Nanobody design against a Lacticaseibacillus death-on-curing toxin

An isoleucine in a surface loop, offering both a hydrophobic side chain and an accessible backbone, marks this site on a type II toxin-antitoxin system death-on-curing family toxin from Lacticaseibacillus. Helices flank it on either side.

Target sequence: MKYLSAASIIAINVRIQQRFGTTPSIRDAEALDYIVKSASQEVFGRVLYPEIEQLATFYLIKVTKKHVFNDANKRTALQSAVMFLDRNEYELKVDHQIRVAKQVVRIAQINGEPDSLRRETEMLVRESIIKL

Starting nanobody: EVQLVESGGGLVQAGGSLRLSCVASGITLSGRVLAWYRQPPGNERDWVATIDPKGTNYADSVKGRFTVSRDNAKNTLYLQMNSLEPEDTATYYCWDAQKDIWGQGTLVTVSS

All structures and binding outcomes here come from computation, and none has been measured. Numbering is sequential along each chain, with no antibody scheme, and the target's isoleucine is I26. Each step mutates the parent, meaning the best binder so far.

Step 1 makes Q98→H in CDR3, which is predicted to be advantageous. The glutamine lies against target Q18 and hydrogen-bonds to it. Histidine keeps a hydrogen bond to Q18 and rests on target V14, while binder Y37 stops packing against target A7. The gain may come from a ring that can both make a polar contact and cover a hydrophobic surface. H98 is carried forward.

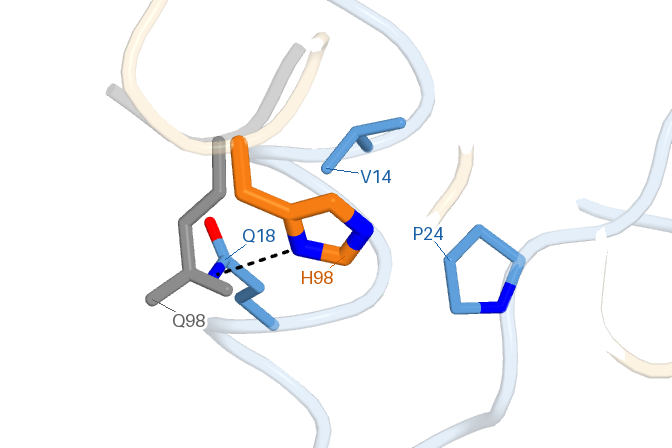
Q98→H near target V14, Q18 and P24, with the old side chain gray, the new one orange and target residues blue. In every panel, a dashed line is a polar contact in that particular model; the discussion ignores those that don't recur across predictions.

Step 2 combines V33→F in CDR1 with P53→I in CDR2, and the result is expected to be a much weaker binder. In the parent, V33 sits against target V14 and P24, and P53 against target T23. The variant cannot be placed reliably on the target. Added bulk or altered loop shape could be responsible, but the two mutations cannot be separated.

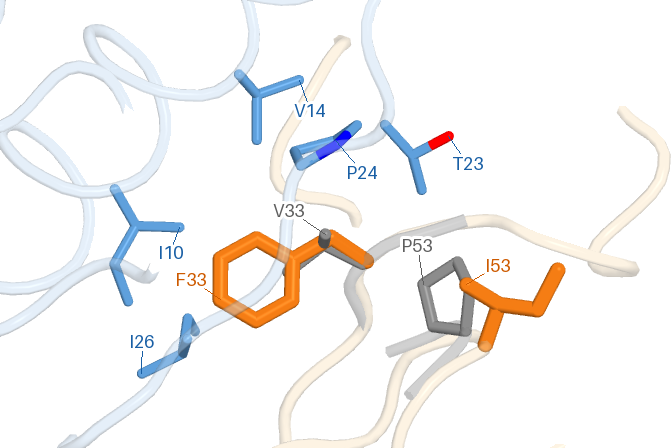
V33→F and P53→I overlaid on the parent's pose, with target I10, V14, T23, P24 and I26.

In step 3, T28→D and V33→F, both in CDR1, are predicted to be very damaging. Binder position 28 makes no steady contact before or after. F33 keeps target V14 and P24 and adds I10, S25 and I26, but binder W47, T50 and N57 lose their packing on target D33, I26 and A29, respectively. The ring may prop the surfaces apart, though an effect of the new aspartate cannot be excluded.

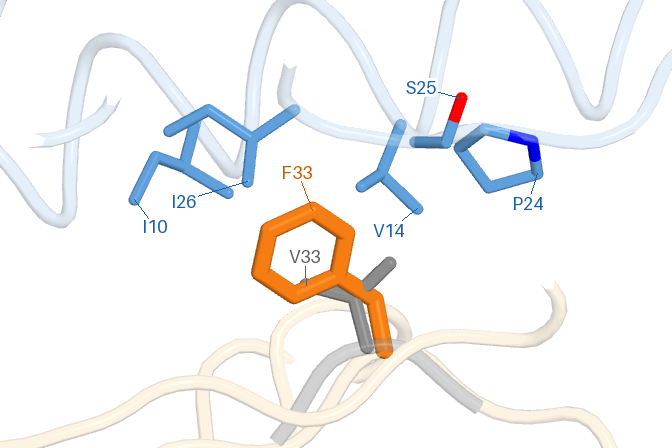
V33→F with target I10, V14, P24, S25 and I26.

Step 4, A97→P in CDR3, is expected to give a far weaker binder. The alanine only grazes target I10, A11 and V14, and no dependable pose emerges for the variant. With so little contact to lose, the likelier cause is proline's restricted backbone reshaping the loop beside binder H98.

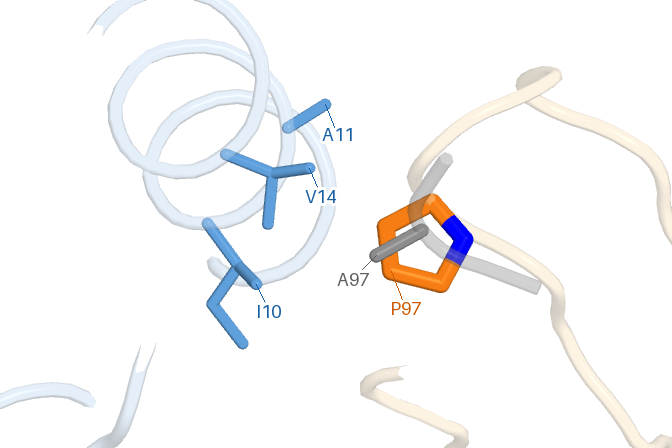
A97→P overlaid on the parent's pose, with target I10, A11 and V14.

Step 5 introduces W95→Y in CDR3 and is predicted to be severely damaging. Tryptophan spans target A7, I10 and A11 on one helix face. The variant's position is uncertain, but a smaller, more polar ring plausibly covers this hydrophobic patch less well.

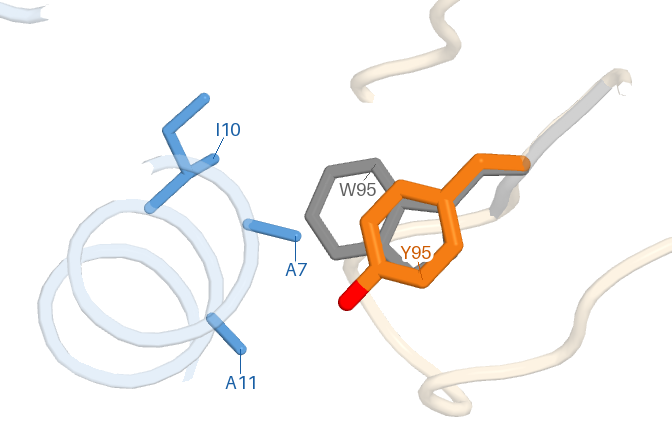
W95→Y placed on the parent's pose, beside target A7, I10 and A11.

With K54→E in CDR2, step 6 is expected to be a much weaker binder. Lysine leans on target S25, and the glutamate variant has no well-defined pose. The charge reversal may matter, but the lysine has no salt bridge to the target to lose, so the contacts leave this unexplained.

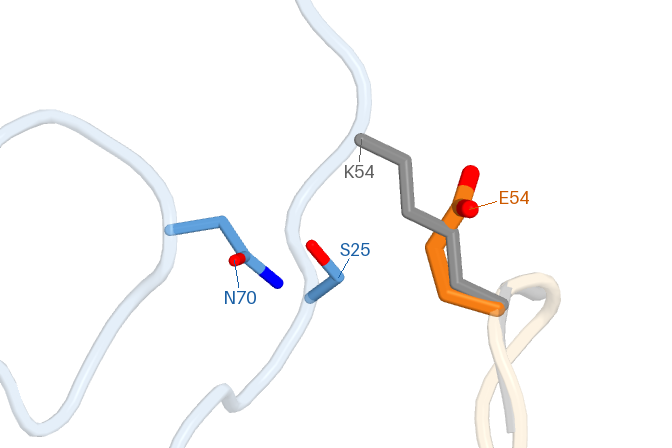
K54→E placed on the parent's pose, beside target S25 and N70.

Step 7 makes Y58→W in CDR2, which is predicted to be tolerated, with little change. Tyrosine has no lasting contact and tryptophan only brushes target E30, suggesting that the larger ring buries little extra surface. The parent keeps Y58.

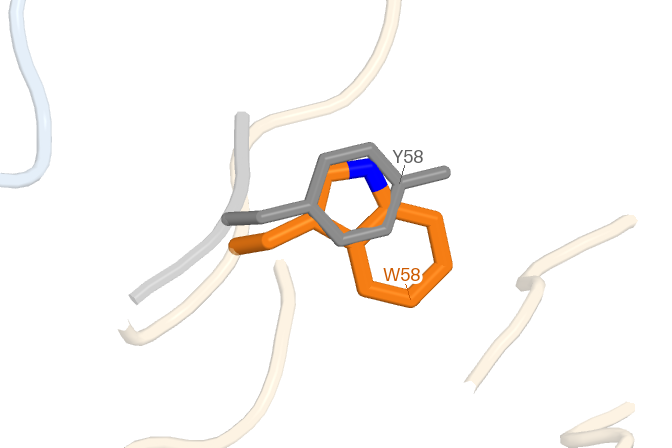
Y58→W, with no target residue close enough to draw.

N57→D in CDR2, step 8, is predicted to be highly damaging. Asparagine rests against target A29, while the variant cannot be positioned with confidence. Since the shape hardly changes, repulsion is a reasonable suspect: A29 lies between the target's acidic D28 and E30.

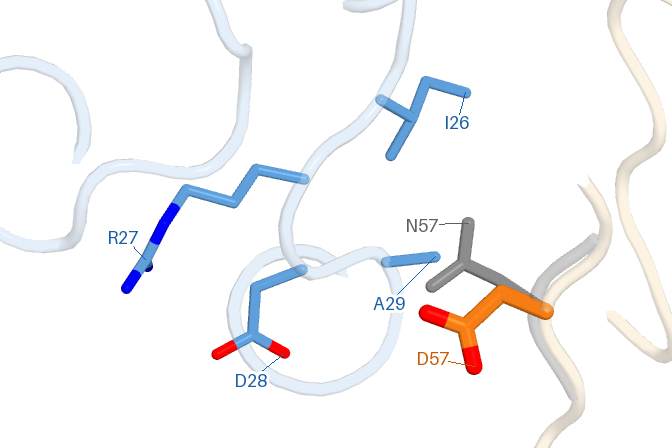
N57→D overlaid on the parent's pose, with target I26, R27, D28 and A29.

Step 9 puts D52→L into CDR2, and a far weaker binder is expected. Aspartate lies against target S25 and hydrogen-bonds to the backbone of I26. A leucine side chain cannot make that bond, which may be why the variant finds no reliable pose.

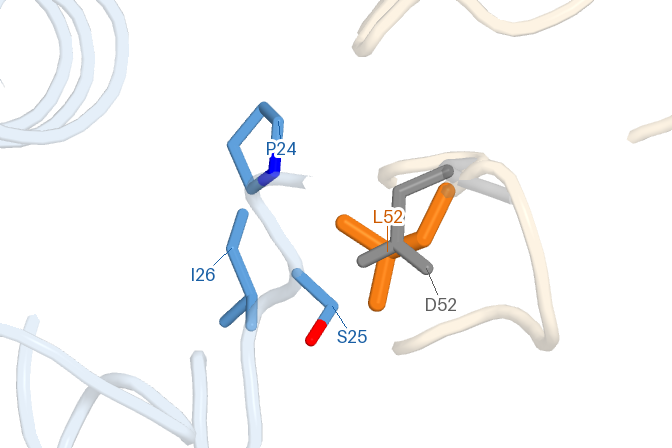
D52→L overlaid on the parent's pose, with target P24, S25 and I26.

Step 10, D52→G, is also predicted to be very damaging. Glycine removes the side chain that meets target S25 and I26, and the placement is again uncertain. Leucine's bulk is therefore unlikely to be the whole problem, as both replacements give up the hydrogen-bonding group.

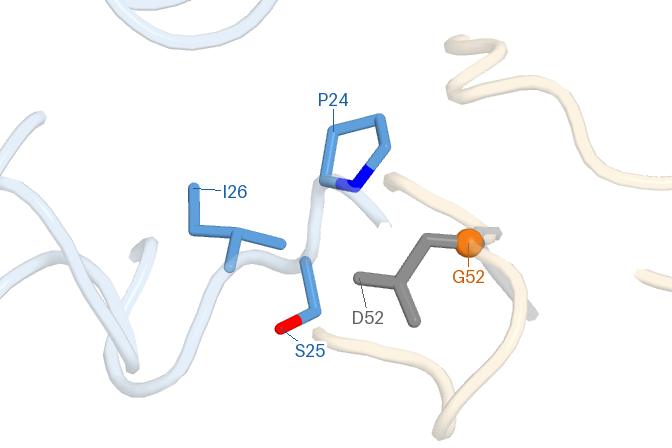
D52→G with target P24, S25 and I26.

Step 11 combines T50→Y and P53→I in CDR2, and the result is expected to be a much stronger binder. Threonine touches only target I26, whereas tyrosine reaches I10, I26 and A29. I53 keeps proline's contact with target T23. Elsewhere, binder D100 now meets target A11, and binder D46 gains a salt bridge to target K37 while approaching the like-charged D33. Tyrosine filling a hydrophobic hollow is a plausible explanation, although neither mutation is tested alone. Both are carried forward, and isoleucine's acceptance here casts more suspicion on V33→F in step 2.

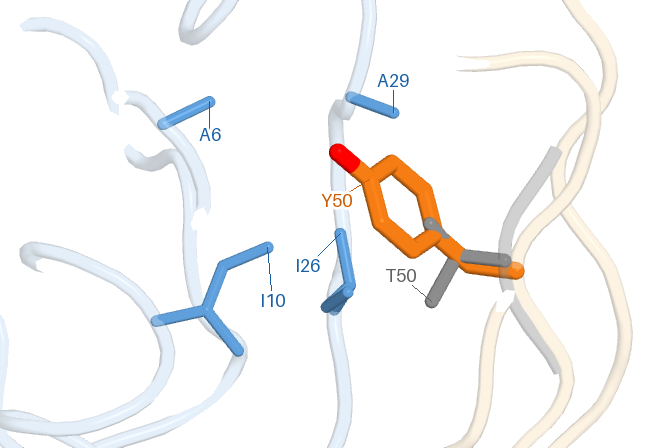
T50→Y with target A6, I10, I26 and A29.

In step 12, D52→K and K54→S in CDR2 are predicted to be severely damaging to the new parent. Both original residues contact target S25, and the variant has no trustworthy pose. Lysine cannot accept a hydrogen bond from the I26 backbone as aspartate can, which may explain the loss, though the serine could contribute.

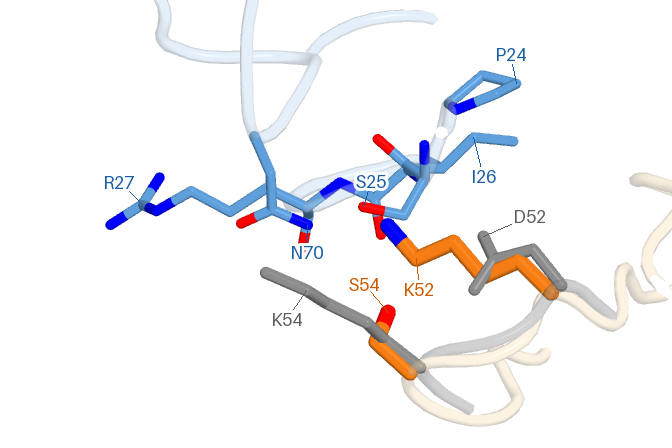
D52→K and K54→S placed on the parent's pose, with target P24, S25, I26, R27 and N70.

Step 13 makes Y58→K in CDR2, and expected binding is about the same. Tyrosine skims target E30 in this parent, and lysine does no more despite its complementary charge. As in step 7, the position seems peripheral, and Y58 stays.

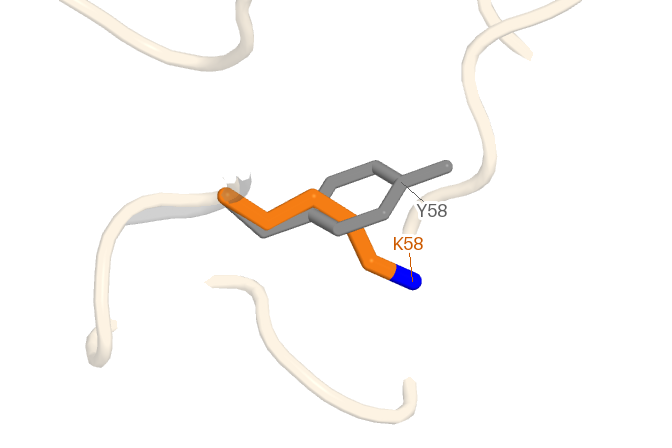
Y58→K, with no target residue near enough to show.

Step 14, D52→E, is expected to give a much weaker binder. Glutamate retains both the contact with target S25 and the hydrogen bond to the I26 backbone, so the contacts do not explain the drop. Taken with the other replacements, it suggests that aspartate's short reach matters along with its chemistry.

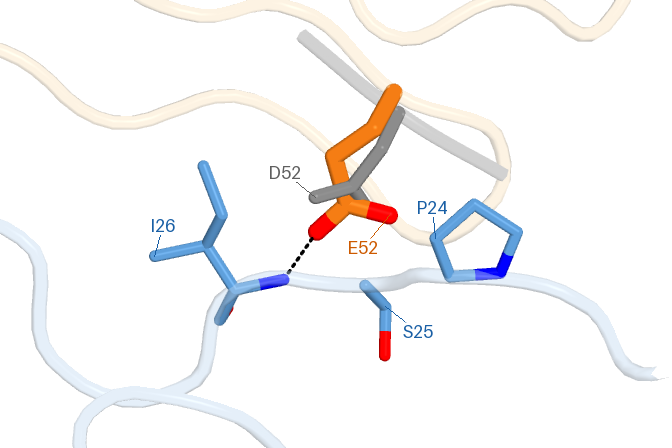
D52→E with target P24, S25 and I26.

Step 15 pairs D52→G with N57→D and is predicted to be highly damaging. In the parent, D52 meets target S25 and I26, and N57 meets A29; the variant cannot be reliably placed. Each mutation fares badly alone, and Y50 and I53 evidently do not compensate for the pair.

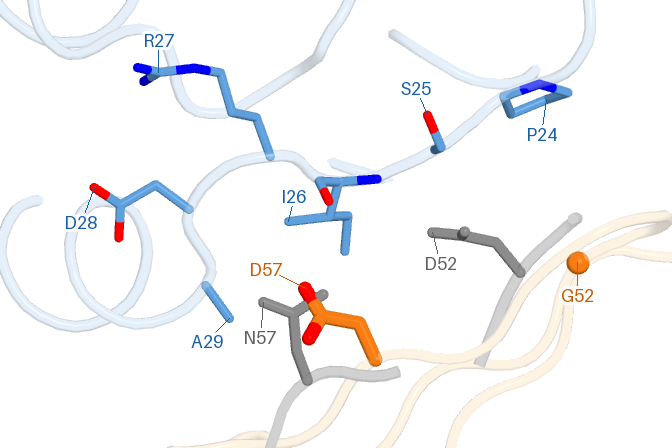
D52→G and N57→D with target residues P24 through A29.

The best design comes from step 11, carries Q98→H, T50→Y and P53→I, and is expected to be a much stronger binder than the starting nanobody, with a confidently predicted interface.

Final sequence: EVQLVESGGGLVQAGGSLRLSCVASGITLSGRVLAWYRQPPGNERDWVAYIDIKGTNYADSVKGRFTVSRDNAKNTLYLQMNSLEPEDTATYYCWDAHKDIWGQGTLVTVSS

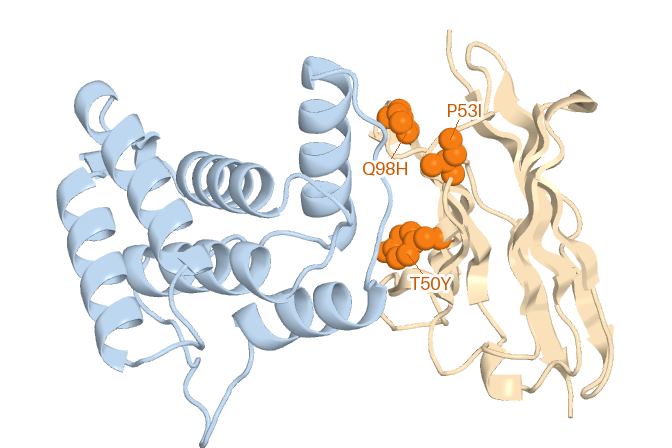
The final complex, with the target pale blue, the binder pale orange and side chains that differ from the start as orange spheres.

The predictions favor a binder that engages both parts of target I26, with a short aspartate at 52 bonding to its backbone and an aromatic Y50 against its side chain, accompanied by I53 on target T23. Along the target helix bearing A7, I10, V14 and Q18, they favor a broad tryptophan at 95, a hydrogen-bonding histidine at 98 and probably a compact valine at 33. Binder position 58 accepts tryptophan or lysine without gain. They disfavor negative charge at 54 or 57, tyrosine at 95, proline at 97, both combinations containing F33 and every tested replacement of D52.